A phenylalanine closes the chain of the UPF0102 protein CD630_12710, the target here. It lies in a site built from helix, strand and loop, faced by a 74-residue minibinder with two contacting helices. Every structure and binding effect described is computed, and none is measured in a laboratory.

Target sequence: MNNKEKGDFGEKVAVNYLLSKGAKILEKNYRLKIGEIDIIAKMEDEIIFVEVKSRSNIKFGYPCESVSFKKRKKIIGVASYYIIKNNLNNTPIRFDVIEVYLLEKRINHIMNAF

Starting binder: MSKPKLTPEEKARRARSLFDYLRTLVKVNAEELSKIEKNYKKRGSFTAEEEKIIVDFPEEFAKYSNAIKEILEQ

Predicted complex (target, then binder):
């Protein structure tokens, strides 16, 4: 499975997870010239901007890589455009990371990751 | 009749997402500036990428802080 296929599968798993938690999926693969956001969801009264990280071979005890500064800046920039375009000034927002462990078929949802 | 002024609660609601965004922007840049400082102490200089980060942050901050200021001064 190449990196694109792992990413696509991980995103499907993350979407299903979010739906199971009562989230409404607003966008998938929201892309602008400046960057992209993997999932935009609404959970209760918050808009959640989600970065999905898929891991195929991480075993217990290995550290997970954080989202790089450059990637975080791109996500933040895209989120600001989304907020303005959709008139979401009154709505709380947060930035989450969902780690998908493909071999273990397990998720780690990191709320307010940045 | 003059226009009614916003209450503090109304100002907070109108500025909510911008404040959440600004707080996140500050957090992300502060972490990166700390890394830049550590590298600067070892090298004695900034890379071109580091210089861009240093220059861009005040502009980004000003954009969103000014938008919040406009709401809060209503």
């Amino acid at each position: 499975m190449n990196n694109k296929e792992k990413g696509d599968f991980g995103e499907k798993v993350a979407v299903n997870y979010l739906l199971s938690k009562g989230a409404k999926i607003l966008e998938k693969n929201y892309r602008l010239k400046i960057g992209e956001i993997d999932i935009i969801a609404k959970m209760e009264d918050e808009i959640i901007f989600v970065e999905v990280k898929s891991r195929s071979n991480i075993k217990f005890g290995y550290p997970c890589e954080s989202v790089s500064f450059k990637k975080r800046k791109k996500i933040i920039g895209v989120a600001s455009y989304y907020i303005i375009k959709n008139n979401l000034n009154n709505t709380p927002i947060r930035f989450d990371v969902i780690e998908v462990y493909l071999l273990e078929k397990r998720i780690n949802h990191i709320m307010n990751a940045f | 009749m003059s226009k009614p002024k916003l209450t503090p609660e109304e100002k907070a609601r109108r500025a909510r997402s911008l404040f959440d965004y600004l707080r996140t922007l500050v957090k992300v840049n502060a972490e990166e500036l700390s890394k830049i400082e550590k590298n600067y102490k070892k090298r004695g200089s900034f890379t071109a990428e580091e210089e861009k980060i240093i220059v861009d942050f005040p502009e980004e901050f000003a954009k969103y802080s000014n938008a919040i200021k406009e709401i809060l001064e209503q």

In each round a script mutates the template, meaning the best design so far, and the variant is compared with it. Mutations always belong to the binder.

Problem: Consider Arg14→Gln/Tyr21→Ala. Does it raise, lower or preserve predicted binding?

Solution: It raises it greatly, and the variant becomes the template. Tyr21, on the first helix, rests against the target's Ile76 and Ser80, which alanine only brushes. Position 14 stays peripheral. The binder's Ser17 gains a hydrogen bond to the target's Thr91 backbone, and its Asn29 meets the target's Phe69. Removing the ring may let the helix settle better, though neither mutation is tested alone.

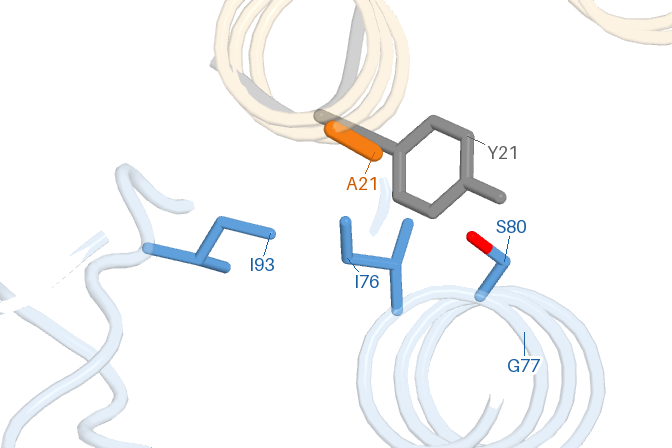
Tyr21→Ala beside Ile76, Ser80 and Ile93, with the old side chain gray, the new one orange and the target's residues blue. Here and below, any dashes link polar atoms that lie close in one sampled model; some don't hold up in repeat predictions, and the text doesn't count them.

Problem: Would Gln14→Glu/Asp20→Glu/Ala21→Leu/Lys63→Phe likely compromise the binder's hold?

Solution: Unlikely; the hold is predicted to tighten, and this becomes the template. Leu21 reaches the target's Ser80, Ile93 and Phe95, plausibly filling greasy space that alanine leaves open. Glu20 keeps aspartate's hydrogen bond to the target's Ile93 backbone, while Glu14 and Phe63 make only glancing contact.

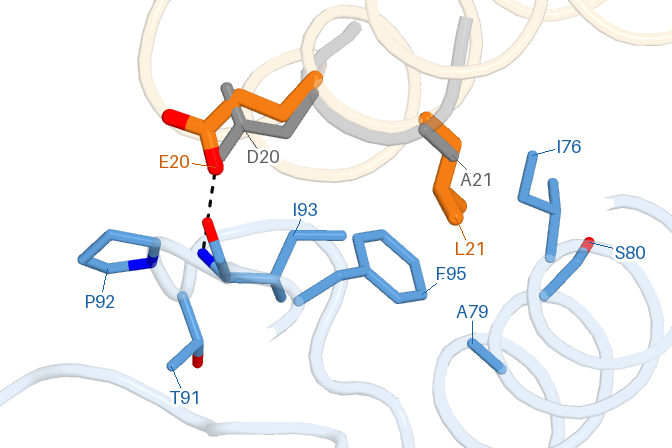
Ala21→Leu and Asp20→Glu near the target's Ser80, Ile93 and Phe95.

Problem: Is Ser17→Ala/Leu18→Pro/Thr24→Ala enhancing, neutral or detrimental for predicted affinity?

Solution: Enhancing, and all three mutations enter the template. Ala17 gives up serine's side-chain hydrogen bonds to the target's loop, but keeps the backbone bond with Asn89 and adds contact with Ile93. Pro18 leans on that same Asn89, which leucine only grazes. Ala24 retains threonine's target partners, Ile76, Phe95 and Phe114. A closer nonpolar fit may outweigh the lost bonds, which include one from the binder's Glu20.

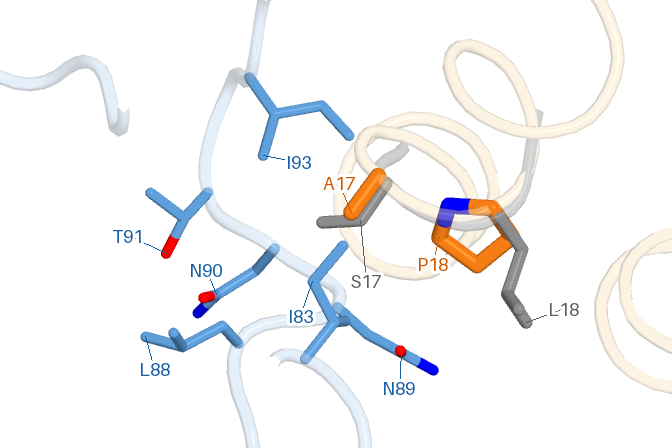
Ser17→Ala and Leu18→Pro by the target's Ile83, Asn89 and Ile93.

Problem: What is the impact of Ala24→Met/Glu31→Ser on binding strength?

Solution: Predicted strength falls sharply, so the template stands. Alanine nestles among the target's Ile76, Phe95 and Phe114, whereas methionine keeps only Phe95, suggesting it is too long for the space. Ser31 also forfeits glutamate's salt bridge to the target's Arg72. Either loss could matter.

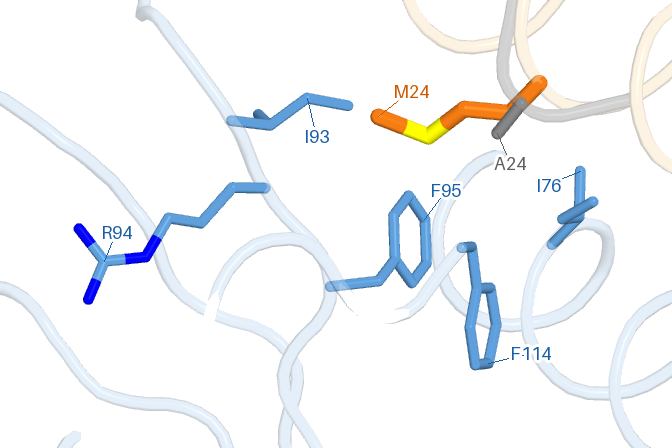
Ala24→Met among the target's Ile76, Phe95 and Phe114.

Problem: Would Ala17→Ile/Arg23→Asn/Leu25→Val/Ile53→Leu be a step backward?

Solution: Yes, predicted binding is far worse, with no reliable placement of the binder. In the template, Ala17 sits against the target's Ile83, Asn89 and Ile93, where branched isoleucine may not fit. The mutations also replace Arg23, which bonds to the target's Phe114 backbone, and Ile53, which touches its Phe69, so the cause is unresolved.

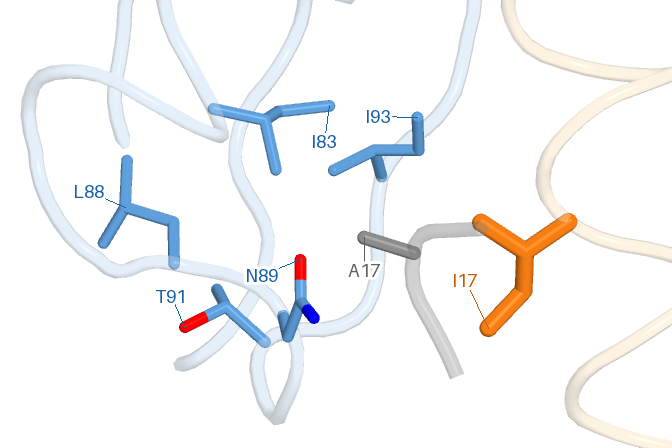
Ala17→Ile overlaid on the template's pose, near the target's Ile83, Asn89 and Ile93.

Problem: Does the binder bind better with Val28→Tyr/Tyr64→His?

Solution: No, it is predicted to bind much worse. Tyr28 keeps valine's contacts with the target's Phe69 and Arg72 and adds Lys73 and Ile76, but loses Phe114. On the second helix, His64 only skims the target's Ile76, which tyrosine presses against. The new ring at 28 may shift the fit, showing that extra neighbours need not help.

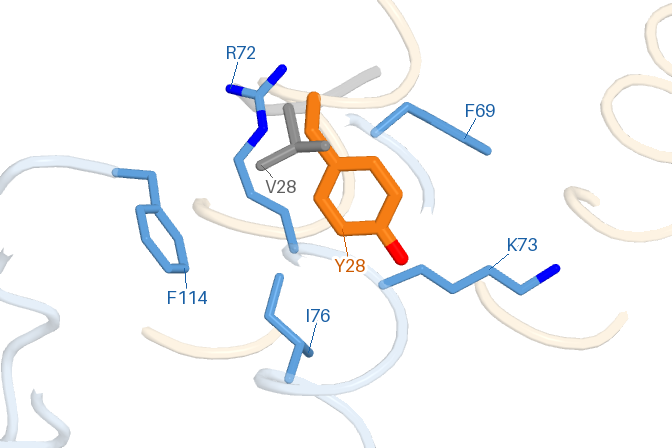
Val28→Tyr amid the target's Phe69, Arg72, Lys73, Ile76 and Phe114.

Problem: Consider Ala17→Lys/Ile71→Leu. Does predicted binding rise, fall or hold?

Solution: It falls steeply, and the docking becomes uncertain. The binder's Ile71 hardly reaches the target, and leucine is a mild replacement. The likelier cause is Lys17, which brings a long, charged chain to alanine's spot by the target's Ile83 and Ile93.

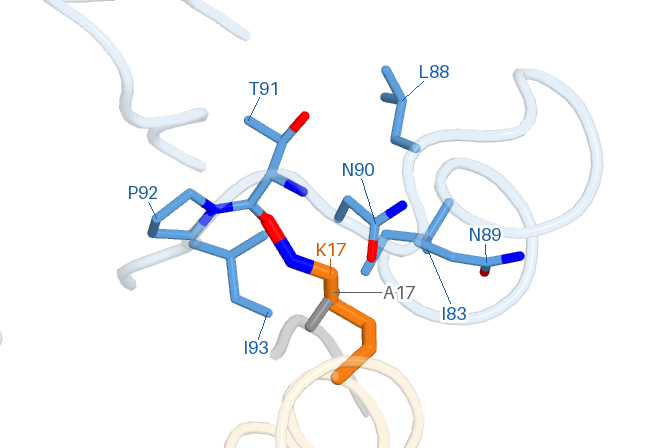
Ala17→Lys by the target's Ile83, Asn89 and Ile93.

Problem: Would Arg13→Tyr/Ala17→Ser/Leu21→Lys likely loosen the binder's hold?

Solution: Yes, severely in the prediction, which finds no trustworthy arrangement. Leu21 lies against the target's Ala79, Ser80, Ile83 and Ile93, a mostly nonpolar patch where lysine's charge would be costly to bury. Arg13 is marginal, and Ser17 is compatible with docking in earlier templates, so Lys21 is the leading suspect.

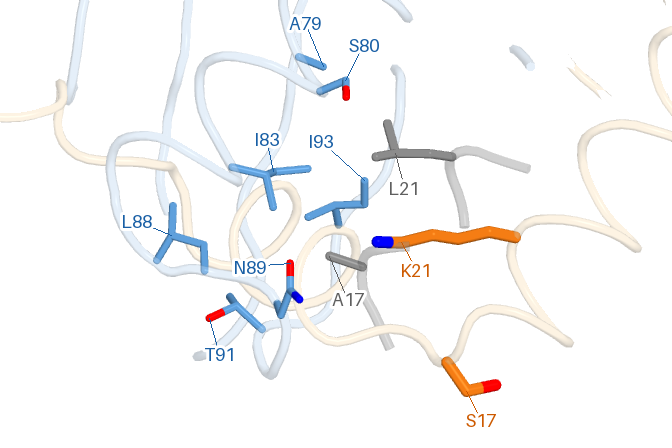
Leu21→Lys and Ala17→Ser overlaid on the template's pose, near the target's Ser80, Ile83, Asn89 and Ile93.

Problem: Classify the effect of Arg13→Met/Leu21→Phe/Glu60→Leu on affinity: enhancing, neutral or detrimental?

Solution: Strongly detrimental, as predicted, with no dependable binding mode. Leu60 cannot form glutamate's salt bridge to the target's Lys73. Phenylalanine may also suit the patch at 21 less well than leucine, although the starting design does dock with tyrosine there.

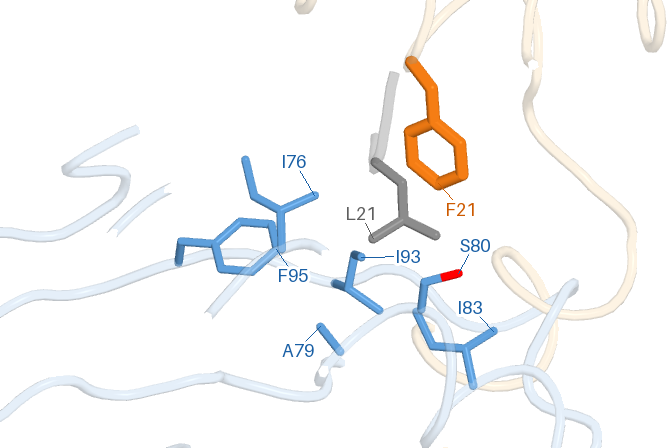
Leu21→Phe overlaid on the template's pose, among the target's Ile76, Ser80, Ile83 and Ile93.

Problem: How does Ala15→Ile/Ala24→Pro affect binding strength?

Solution: Predicted strength drops heavily, and the binder's position is left in doubt. Ala15 scarcely meets the target. Proline at 24 lacks the amide hydrogen that a mid-helix residue needs, and probably distorts the helix where it faces the target's Ile76, Phe95 and Phe114. Pro18, nearer the helix's beginning, is tolerated.

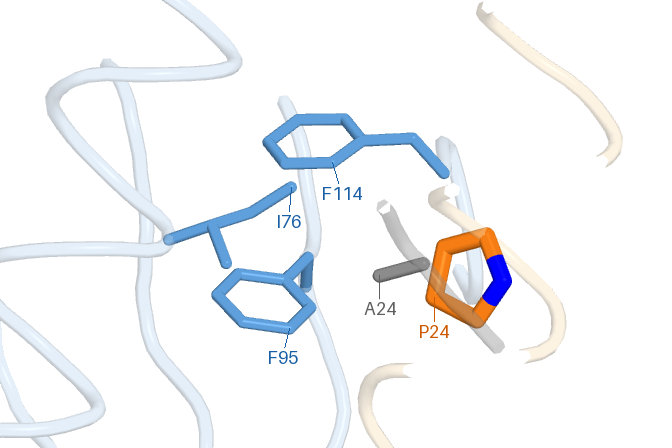
Ala24→Pro overlaid on the template's pose, facing the target's Ile76, Phe95 and Phe114.

Problem: Would Glu14→Arg/Ala17→Ser/Gln74→Arg set this binder back?

Solution: Yes, a long way in the prediction, which cannot settle on a complex. The binder's Glu14 only grazes the target's loop, and its Gln74 has no lasting contact. Serine may suit the spot by the target's Ile93 poorly now that its neighbours have changed. Yet the starting design docks with both Arg14 and Ser17, so the contacts do not explain so large a drop.

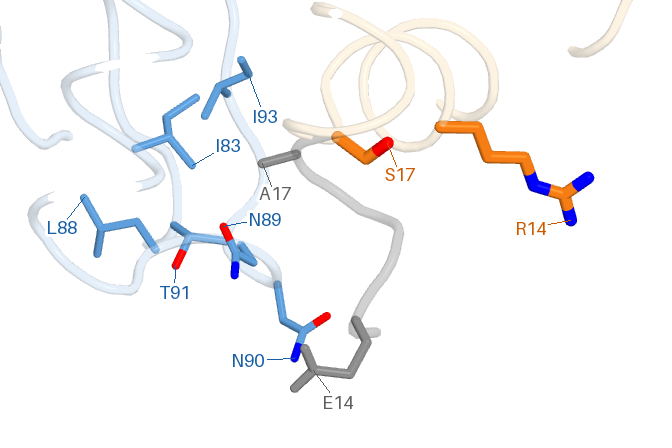
Ala17→Ser and Glu14→Arg near the target's Ile83, Asn89 and Asn90.

Problem: Is binding better with Arg16→His/Ala17→Asn?

Solution: No, it is predicted to be far worse, without a credible docking. Arg16 lies along the target's Asn90, Thr91 and Pro92 and hydrogen-bonds to the Asn90 backbone. Shorter histidine may not cover that stretch, while asparagine adds bulk and polarity at 17. Both could disturb the backbone pairing with the target's Asn89.

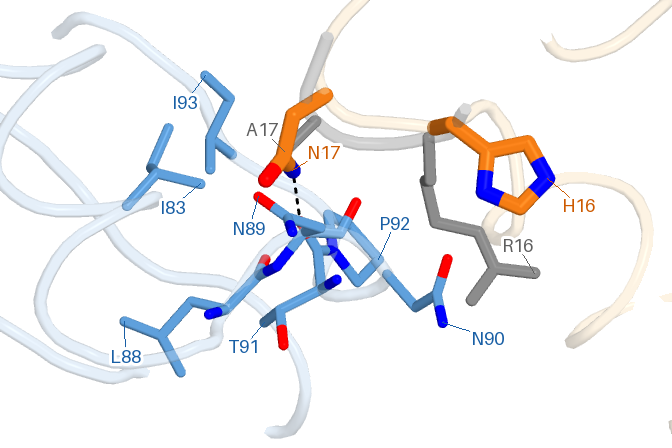
Ala17→Asn and Arg16→His along the target's loop from Leu88 to Pro92.

Problem: Consider Lys27→Glu/Glu60→Ile. Is predicted binding raised, lowered or preserved?

Solution: Lowered greatly, and no convincing complex emerges. Isoleucine removes the salt bridge to the target's Lys73, as leucine does at this position. Lys27 rests on the target's Phe114, and glutamate there might be repelled by the chain's terminal carboxylate. The two effects cannot be separated.

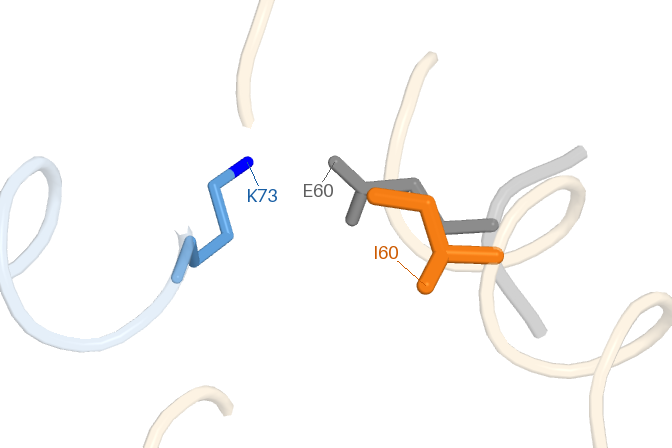
Glu60→Ile overlaid on the template's pose, opposite the target's Lys73.

Problem: Would Arg13→Ser/Glu14→Ser/Arg23→Glu/Val28→Ala likely weaken the binder's grip?

Solution: Yes, the predicted grip weakens, though the binder still docks. Glu23 loses arginine's hydrogen bond to the target's Phe114 backbone. Ala28 keeps the target's Phe69 but falls short of Arg72 and Phe114. The serines remain at the fringe, so the thinner contact around Phe114 seems the better explanation.

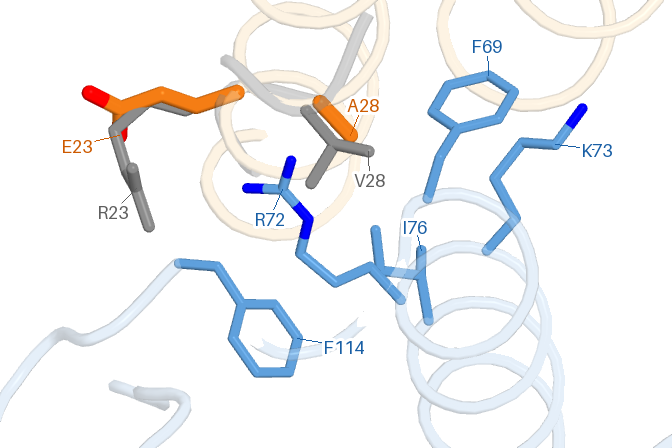
Val28→Ala and Arg23→Glu near the target's Phe69, Arg72 and Phe114.

Problem: Is the predicted effect of Arg16→Gln/Ala17→Ser/Lys27→Leu enhancing, neutral or detrimental?

Solution: Severely detrimental, with no secure placement. The mutations replace the binder's Arg16 and Ala17, which hold the target's loop around Asn89, and Lys27, which covers its Phe114. Weakening both regions together may be too much, but no single mutation can be blamed.

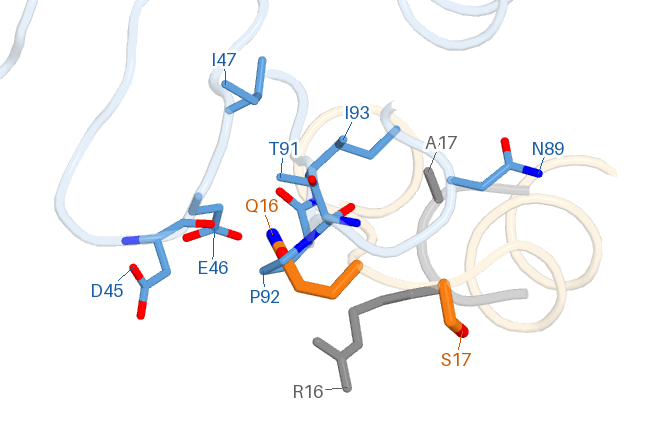
Ala17→Ser and Arg16→Gln overlaid on the template's pose, near the target's Asn89, Thr91 and Pro92.

Problem: What does Arg13→Lys/Glu20→Asp/Leu25→Gln do to binding strength?

Solution: Predicted strength is essentially unaffected, and the template is kept. Asp20 regains a hydrogen bond to the target's Ile93 backbone, while the binder's Ala17 loses touch with that residue, perhaps an even trade. Lys13 and Gln25 skirt the target as lightly as the residues they replace.

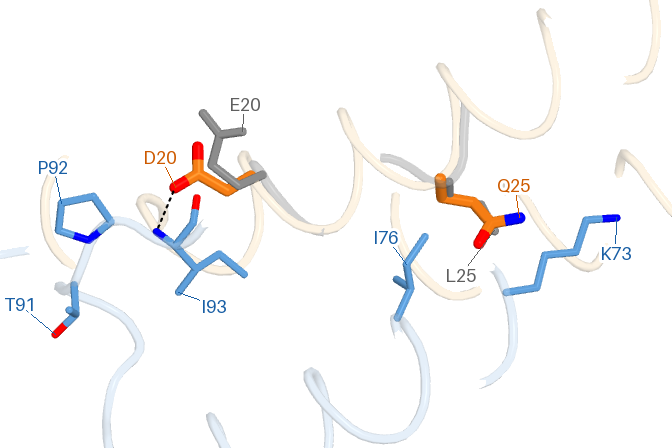
Glu20→Asp and Leu25→Gln near the target's Lys73, Ile76 and Ile93.

The best design overall comes from round three, and is predicted to bind far better than the start, with a confidently modelled interface. It carries Arg14→Glu/Ser17→Ala/Leu18→Pro/Asp20→Glu/Tyr21→Leu/Thr24→Ala/Lys63→Phe.

Final binder: MSKPKLTPEEKAREARAPFELLRALVKVNAEELSKIEKNYKKRGSFTAEEEKIIVDFPEEFAFYSNAIKEILEQ

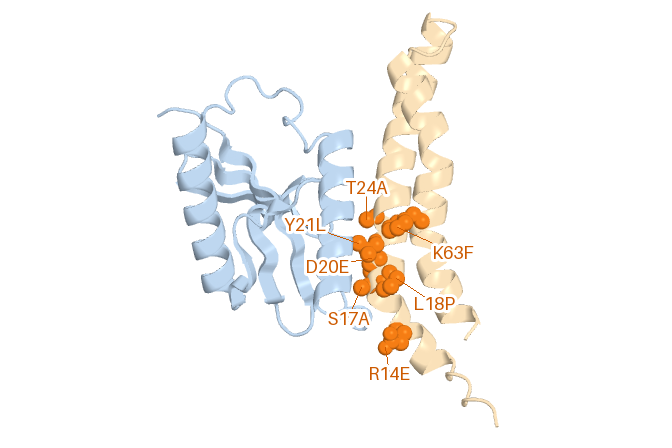
The final complex, with the target pale blue, the binder pale orange and side chains that differ from the start as orange spheres.

For this target, the predictions favor a helix with a compact nonpolar face: Ala17 by the target's Ile83 and Asn89, Leu21 over its Ala79, Ser80 and Ile93, Ala24 against its Ile76, Phe95 and Phe114, and Val28 between its Phe69 and Phe114. Charged side chains border that face. The binder's Arg16 follows the Asn89 loop, Arg23 and Lys27 attend the terminal phenylalanine, and Glu31 and Glu60 pair with the target's Arg72 and Lys73. Binder positions 13, 20 and 25 accept some variation.

Since mutations always arrive in groups, the warnings are inferences. The predictions disfavor larger or polar residues at 17, lysine or an aromatic ring at 21, methionine or proline at 24, alanine or tyrosine at 28, and removing the bordering charges.